# Recognizing the strands and loops of a BIG2 domain

A methionine lies amid the strands of this site, its hydrophobic side chain followed in sequence by two aspartates. It belongs to a BIG2 domain-containing protein from Bacillaceae, here the target of an antibody Fv. Every structure and binding outcome described is computed, not measured.

Target: MLSEEYAMLEVGESKIIQAQLKSDWVENDAKFIWESKDQENLTITPMDDSSITIKAIKPGVTHIQVKEQLSGKTKEMKIRVVEK

Starting Fv: VH: QVQLVQSGAEVKKPGSSVKVSCKASGGSFRNSIISWVRQAPGQGLEWMGWILVITDLTNYAQKFQGRVIITADESSNTAYMELNSLKSEDTAVYYCAKKDVGKPGNKATGRKYKSDIWGQGTMVTVSS VL: DIVLTQTPLSLPVSLGDQASISCRSSQSLLDSFGSKYLHWYLQKPGQSPKLLIYKVSNRFSGVPDRFSGSGSGTDFTLKISRVEAEDLGVYFCSQTNPLQPTTFGAGTKLELK

Here is the predicted structure of the unmutated complex.
């Protein structure tokens, strides 16, 4: 589960994106693997185990994929970057 | 060894502004979050906001929205907190704290909690 | 904002006692991200706060194993199995979910009887 499934950003704008693993236990070392589908449009900065910050670089439409390592489940988020 | 050294104590009049500095030595300043937390005499901790240095993304507590400006200067490895329109209730020790984040790129993997370093605190006294 | 309520506010002990400190959140932290953003700090007199326990139950580097954290949902506990003199001070719980304003509990003063 992602905190958002779609975002629109202006070039230079940053946004926090958070993944959630549904779990009923207290300790969890869930590992998320994040990837920008178009490395020229966005950069990703890992903030913690479950959160990243994305920064818009170039106009266009791109996607971010998150994969939960143990289950292999993936989600994608669509990002539209517009000129300022 | 990572250290945060803050600017010295200040005495200010109501209605003025204060700008506290927080200089990091050791470790990566660029790949970090710098948080600002204050503590009034005899009171608990109150979060003011943070900055993600690499992106300049800031997040401010609602109480301080419009009065606080948090900035970072990578060339000097120094973060700043400016608080405007000071009131006597703003008398407190102001702390900066640093937490590491990952390097920017097109891929990212979650990382374990790695660091949590606090500055020595800066006393700001607001009195007429 | 998520309000963190600590009890007790003052905890007088003798050295060697077990101590237990409670932190209750106004919202379930599990609904956001399974309580991974709940932490404990110790502030000794005249010092900056120092991290003790992160993500509910993980001891930070250099923290003795007499400290343990537990809890889920809205109820969290810090335990000290045998209080030593260097453990005296004020303990704060904190939540730091980056999608939320960071908040702190009011603190619990651990002090000698």
């Amino acid at each position: 589960m992602l905190s958002e499934e779609y975002a629109m950003l202006e070039v230079g704008e940053s946004k926090i994106i958070q993944a959630q693993l549904k779990s009923d236990w207290v300790e969890n070392d869930a590992k998320f693997i994040w990837e920008s589908k178009d490395q020229e449009n966005l950069t990703i900065t890992p903030m913690d185990d479950s959160s990243i910050t994305i920064k818009a670089i170039k106009p266009g439409v791109t996607h971010i994929q998150v994969k939960e390592q143990l289950s292999g489940k993936t989600k994608e988020m669509k990002i539209r970057v517009v000129e300022k | 060894q990572v250290q945060l050294v803050q600017s010295g104590a200040e005495v200010k009049k109501p209605g003025s502004s204060v700008k506290v500095s927080c200089k990091a030595s050791g470790g990566s300043f660029r790949n970090s979050i710098i948080s600002w937390v204050r503590q009034a005499p005899g009171q608990g901790l109150e979060w003011m906001g943070w900055i993600l240095v690499i992106t300049d993304l800031t997040n401010y507590a609602q109480k301080f929205q419009g009065r606080v400006i948090i900035t970072a200067d990578e060339s000097s490895n120094t973060a700043y907190m400016e608080l405007n329109s000071l009131k006597s209730e703003d008398t407190a020790v102001y702390y900066c704290a640093k937490k590491d984040v990952g390097k920017p790129g097109n891929k990212a993997t979650g990382r374990k909690y790695k660091s949590d370093i606090w500055g020595q605190g800066t006393m700001v006294t607001v009195s007429s | 904002d998520i309000v963190l309520t600590q009890t007790p506010l003052s905890l007088p002990v003798s050295l060697g006692d077990q101590a237990s400190i409670s932190c209750r959140s106004s919202q379930s932290l599990l609904d956001s991200f399974g309580s991974k953003y709940l932490h404990w700090y110790l502030q000794k007199p005249g010092q900056s706060p120092k991290l003790l326990i992160y993500k509910v139950s993980n001891r930070f580097s250099g923290v003795p194993d007499r400290f343990s954290g537990s809890g889920s949902g809205t109820d969290f506990t810090l335990k000290i199995s045998r209080v030593e003199a260097e453990d005296l001070g004020v303990y704060f719980c904190s939540q730091t979910n980056p999608l939320q304003p960071t908040t702190f509990g009011a603190g619990t003063k651990l002090e000698l009887k």

Numbering runs sequentially along each chain. H: and L: mark the binder's heavy and light chains, while target residues, such as that methionine, M47, have no prefix. Each round mutates the best design so far, called the reference.

## The I16 surface and the W34 strand

Round 1 changes L to V at position H:57, where leucine rests against S14 and I16. The mutant is predicted to be a far weaker binder than the reference. It cannot be placed reliably on the target, so poor reach by the shorter valine is only a possible explanation.

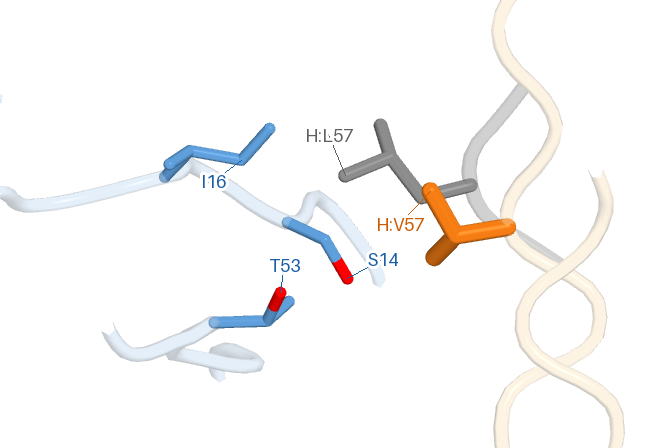
L to V at H:57 beside S14, I16 and T53, with the old side chain gray, the new one orange and target residues blue. In every panel, a dashed line is a polar contact in that particular model; the discussion ignores those that don't recur across predictions.

Round 2 combines F to L at position L:33 with P to I at L:98. The phenylalanine touches A19 and Q20, the proline I16. The pair makes predicted binding weaker. L:I98 adds M47, but L:L33 only grazes the target and L:Y37 releases D48, losses that may outweigh the gain.

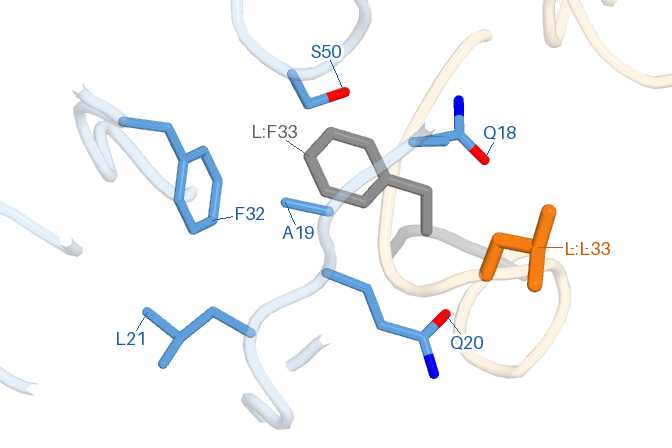
F to L at L:33, near Q18, A19 and Q20.

Round 3 changes G to W at position H:105 and L to N at L:99. The glycine pairs with the backbone of I44, and the leucine covers I16 and Q18. In the calculation, this binder falls far short of the reference. No dependable structure emerges; either a crowded loop or lost hydrophobic cover could be responsible.

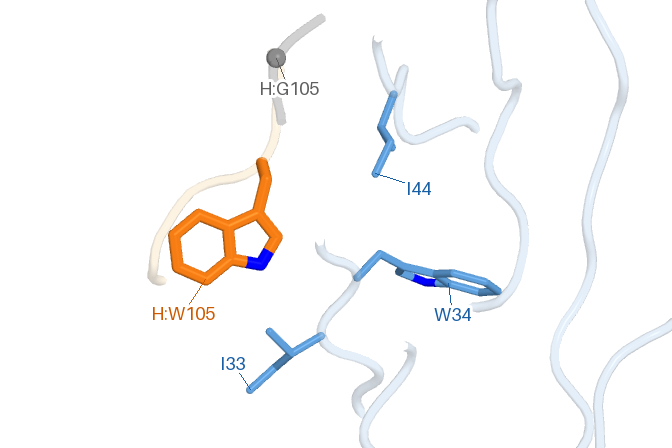
G to W at H:105, laid onto the earlier design's pose near I33, W34 and I44.

Round 4 changes A to V at position H:108 and G to A at H:110. These residues form backbone hydrogen bonds with W34 and F32 respectively, and the alanine nestles against W34 and P46. With both mutations, the binder is expected to bind more tightly and becomes the reference. Those bonds persist, while H:V108 reaches I44 and H:A110 meets D49. Slightly larger side chains probably fill space without disturbing the strand pairing, though their contributions cannot be separated.

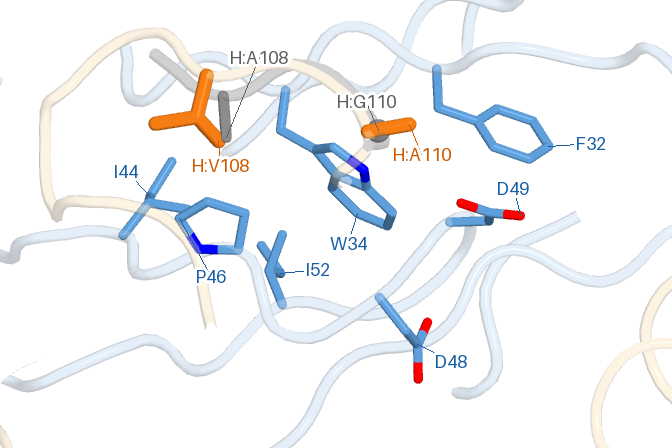
A to V at H:108 and G to A at H:110, among F32, W34, I44, P46 and D49.

## Q18 and the acidic side chains

Round 5 changes Y to L at position L:37 and N to L at L:97. Both original residues hydrogen-bond to Q18, and the tyrosine also to D48, S50 and S51. The result is a far weaker predicted binder. L:L37 merely brushes D48 and L:L97 has no lasting contact, presumably leaving this polar patch short of partners.

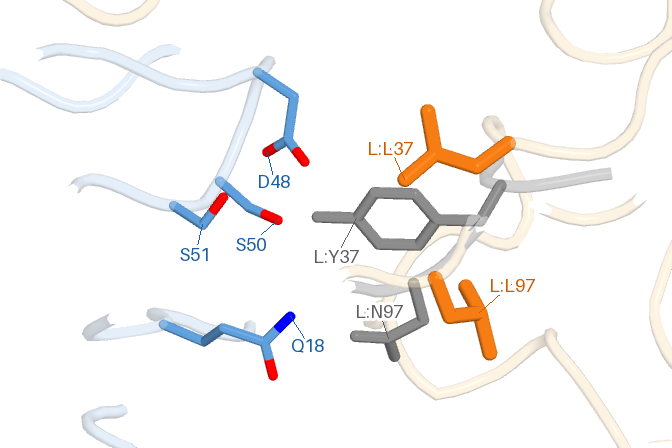
Y to L at L:37 and N to L at L:97, with Q18, D48, S50 and S51.

Round 6 changes K to E at position H:107, which lies against I33 and E35. The mutation makes computed binding much weaker. Glutamate still touches I33 but puts its negative charge beside that of E35, so repulsion is the likely cause. Light-chain hydrogen bonds to Q18 and S51 also disappear.

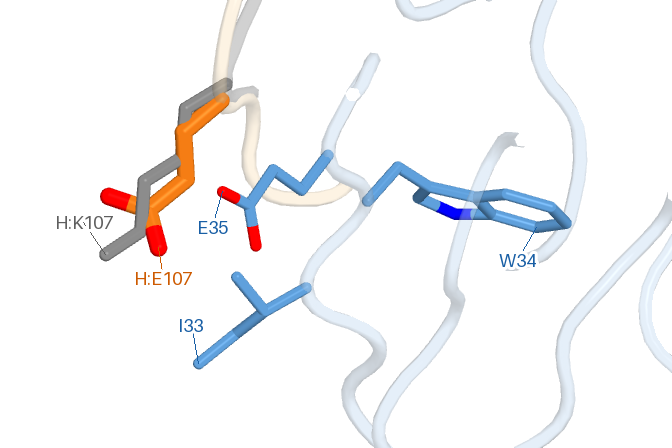
K to E at H:107, alongside I33, W34 and E35.

Round 7 changes D to R at position L:31, where aspartate skims L21 and K22. As modelled, the binder outperforms the reference and replaces it. Arginine reaches D24, suggesting that a long, positive side chain suits this acidic edge.

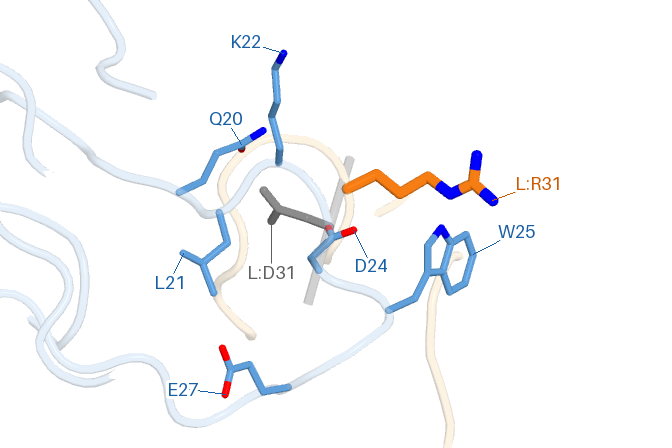
D to R at L:31, near L21, K22 and D24.

Round 8 changes V to E at position H:101 and R to A at L:31, which contact M47 and D24 respectively. The binder is expected to bind far less tightly. Glutamate meets T45 instead of M47, and alanine falls short of D24. Both the lost hydrophobic contact and the more negative charge may contribute.

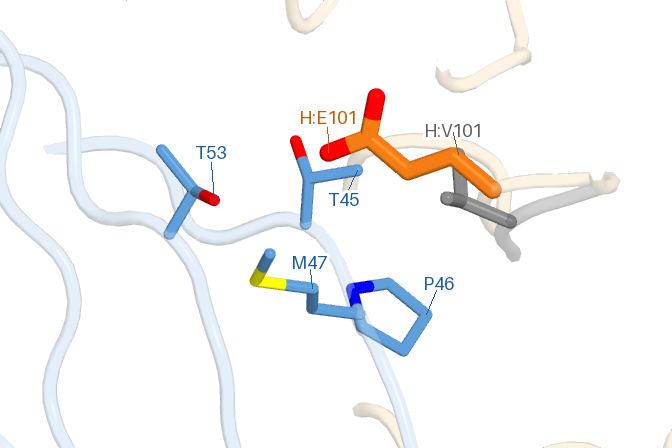
V to E at H:101, with T45, P46 and M47.

Round 9 changes F to N at position L:33, S to Y at L:35 and L to Y at L:99. The phenylalanine touches Q20, the leucine I16 and Q18, and the serine nothing consistently. This variant is a much weaker predicted binder. L:N33 keeps Q20 and L:Y35 finds no partner, while L:Y99 leaves I16. Hydrogen bonds to Q18 and D48 also break, perhaps because added bulk displaces the light-chain loops.

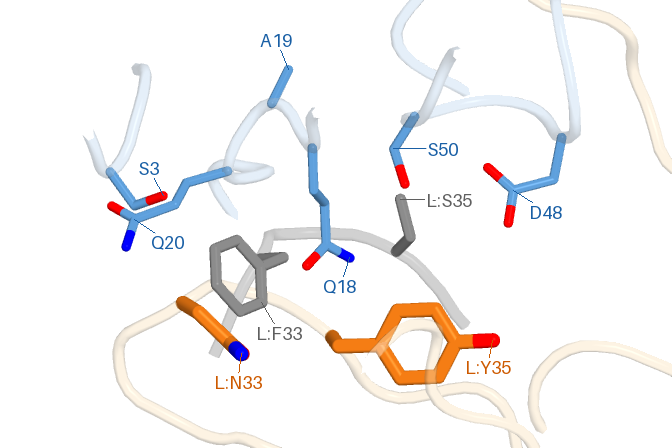
F to N at L:33 and S to Y at L:35, near Q18, Q20, D48 and S50.

## The S14 corner and the D49 loop

Round 10 changes T to D at position H:55, which rests on K55, and K to T at L:36, which grazes N28. Predicted binding is about the same, and neither mutation is kept. H:D55 hydrogen-bonds to S14 and T53, and L:R31 forms a salt bridge with D48. However, L:Y37 loses its bonds to Q18 and D48, possibly cancelling those gains.

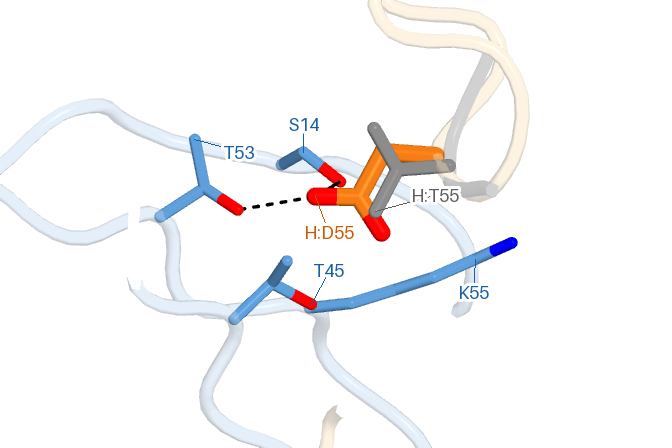
T to D at H:55, beside S14, T53 and K55.

Round 11 changes L to F at position H:57, over S14 and I16. The modelled binder performs much like the reference, so leucine stays. The ring retains both contacts and adds K15 and T53. Taken with round 1, this suggests that leucine's reach is needed and further bulk adds little.

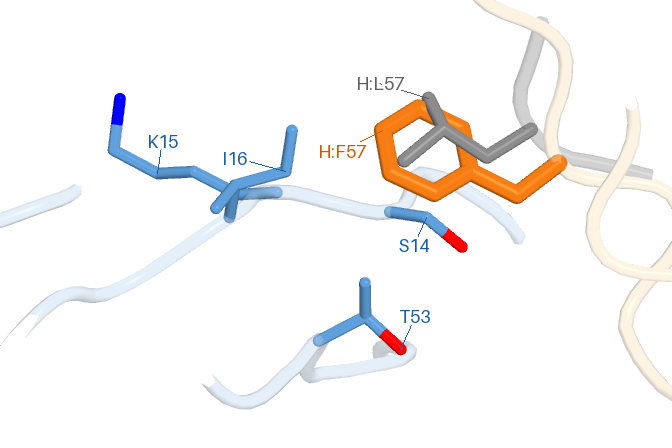
L to F at H:57, with S14, K15, I16 and T53.

Round 12 changes T to L at position H:109, L to N at L:30 and Y to H at L:37. The threonine contacts I33, the leucine brushes D24, and the tyrosine bonds to Q18, D48 and S51. The binder is expected to bind less tightly. H:L109 and L:N30 make only glancing contacts, and L:H37 bonds to D49 instead. As in round 5, losing the tyrosine's network is a plausible cause.

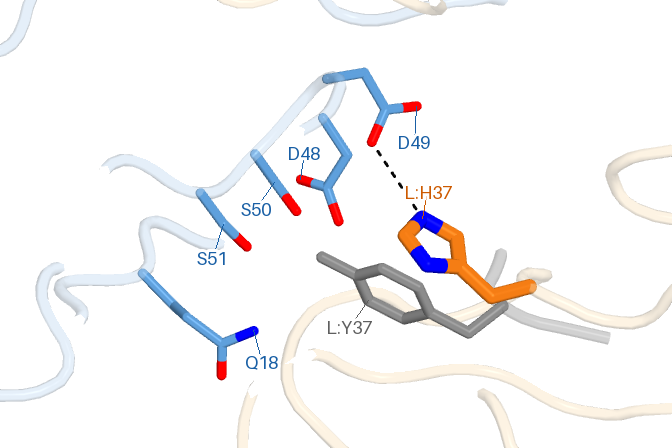
Y to H at L:37, among Q18, D48, D49 and S51.

Round 13 changes T to D at position H:55, K to Y at H:112 and S to P at L:35. Only the threonine has a steady partner, K55. The variant is a stronger predicted binder and becomes the reference. H:D55 again bonds to S14 and T53, H:Y112 lies against D49, and L:P35 meets W25. Since the aspartate brings no net gain in round 10, the two new rings may matter, but no mutation is tested alone.

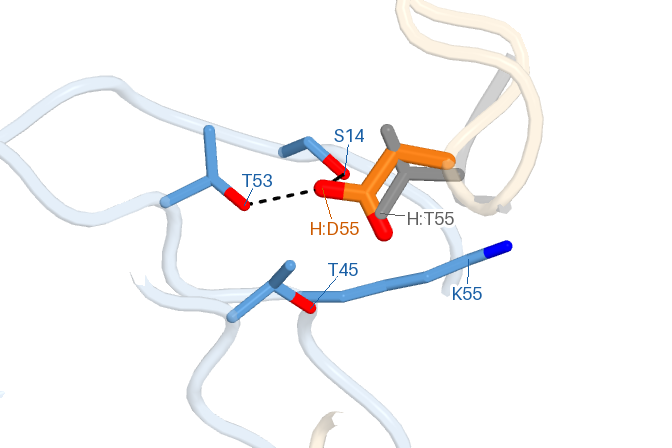
T to D at H:55, with S14, T45, T53 and K55.

## Around P46 and across to I16

Round 14 changes V to I at position H:108 and L to Y at L:99. The valine pairs with the W34 backbone and touches P46; the leucine covers I16 and Q18. Together the mutations weaken predicted binding. H:I108 adds packing against W34 and I44, and L:Y99 bonds to S3 and the I16 backbone. These gains do not explain the decline, which may reflect hydrogen bonds lost elsewhere to Q18, D48 and S50.

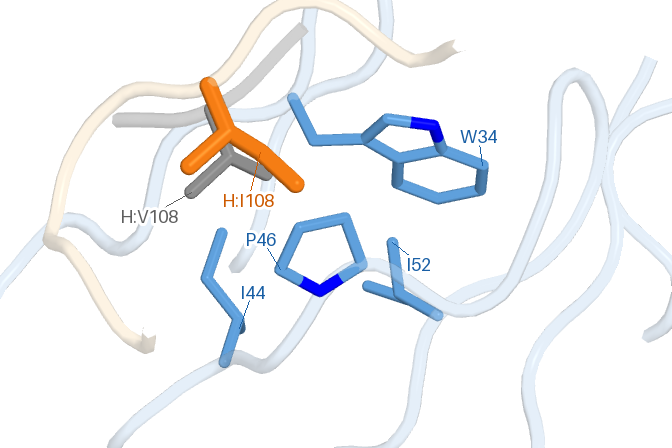
V to I at H:108, near W34, I44 and P46.

Round 15 changes T to E at position H:109, now in light contact with F32, I33 and P46. In the calculation, the binder roughly matches the reference, which is retained. Glutamate also only skims the surface, probably explaining why its charge is tolerated.

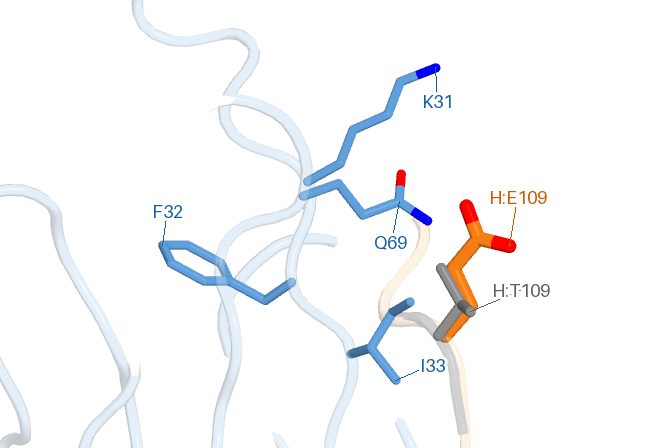
T to E at H:109, near K31, F32, I33 and Q69.

Round 16 changes D to E at position H:100, which grazes M47, and S to L at L:32, which has a backbone hydrogen bond with Q20. The binder is expected to bind about as tightly, and the reference stands. H:E100 remains marginal and L:L32 loses contact, so the Q20 bond appears dispensable.

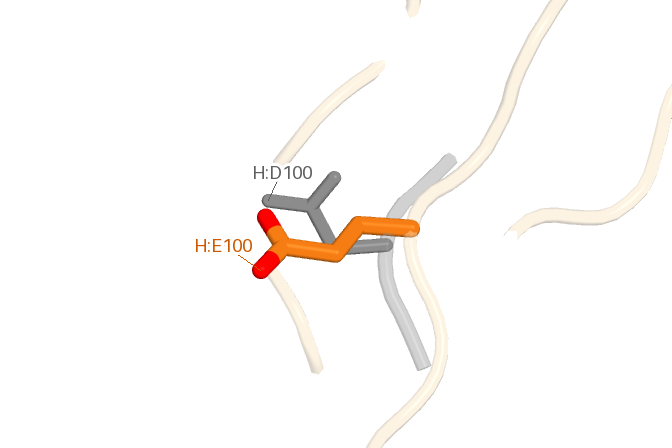
D to E at H:100, with no target residue close enough to draw.

Round 17 changes Y to K at position H:112, beside D49, and L to S at L:99, over I16 and Q18. The mutant is a weaker predicted binder. Lysine scarcely reaches D49, and serine bonds to Q18 but gives up I16. H:L57 also leaves I16, and H:Y113 leaves M47 and D48, suggesting looser packing in both regions.

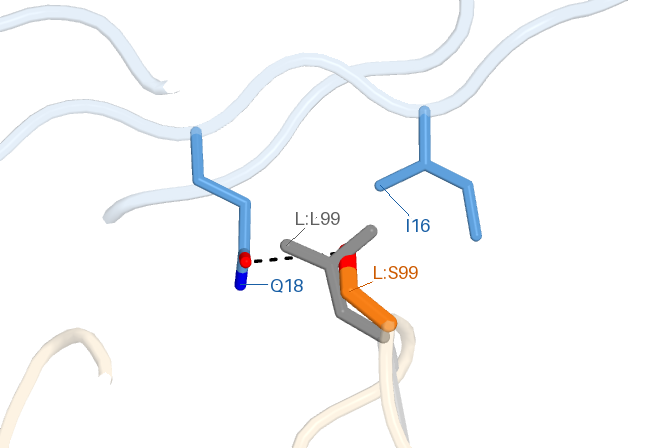
L to S at L:99, beside I16 and Q18.

Round 18 changes V to H at position H:108, which engages W34 and P46, and Y to L at H:112, against D49. The pair makes computed binding weaker. Histidine preserves the valine's contacts, but leucine only brushes D49, and H:R111 loses its backbone bonds to D48 and D49. Either mutation could unsettle the loop.

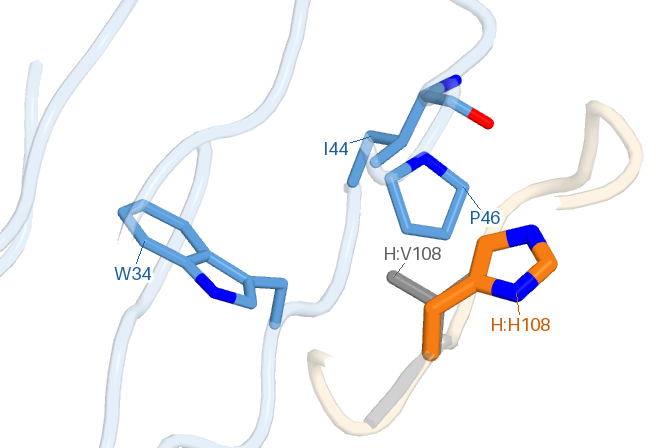
V to H at H:108, with W34, I44 and P46.

## The whole interface

The best design is that of round 13, predicted to bind far better than the starting Fv, with a confidently modelled interface. It carries H:D55, H:V108, H:A110, H:Y112, L:R31 and L:P35.

Final Fv: VH: QVQLVQSGAEVKKPGSSVKVSCKASGGSFRNSIISWVRQAPGQGLEWMGWILVIDDLTNYAQKFQGRVIITADESSNTAYMELNSLKSEDTAVYYCAKKDVGKPGNKVTARYYKSDIWGQGTMVTVSS VL: DIVLTQTPLSLPVSLGDQASISCRSSQSLLRSFGPKYLHWYLQKPGQSPKLLIYKVSNRFSGVPDRFSGSGSGTDFTLKISRVEAEDLGVYFCSQTNPLQPTTFGAGTKLELK

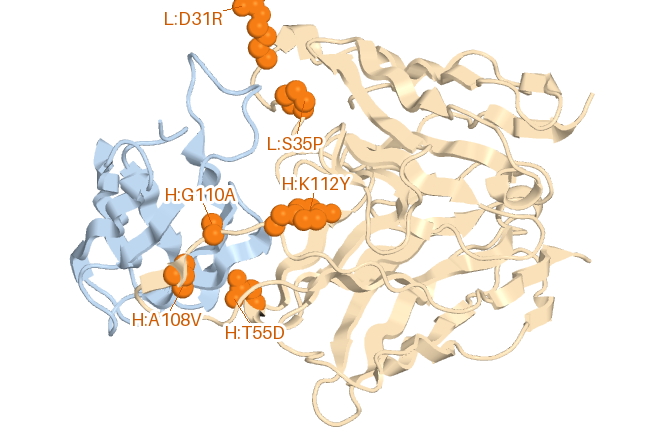
The final complex, with the target pale blue, the binder pale orange and side chains that differ from the start as orange spheres.

The predictions favor a CDR-H3 loop that pairs with the target's backbone, with compact hydrophobic residues at H:108 and H:110, valine at H:101 against M47, and tyrosine at H:112 beside D49. Over I16 they favor leucine at L:99 and leucine or phenylalanine at H:57. Around Q18 they favor the hydrogen-bonding L:Y37 and L:N97, and toward the edges, aspartate at H:55 and proline at L:35. Many of these preferences rest on combined mutations.

Single mutations support positive side chains at H:107 and L:31, facing E35 and D24. The predictions argue against acids at those positions, although the loosely engaged H:100 and H:109 tolerate them. They also discourage shorter side chains over I16 and new contacts that come at the expense of the hydrogen bonds around Q18 and D48.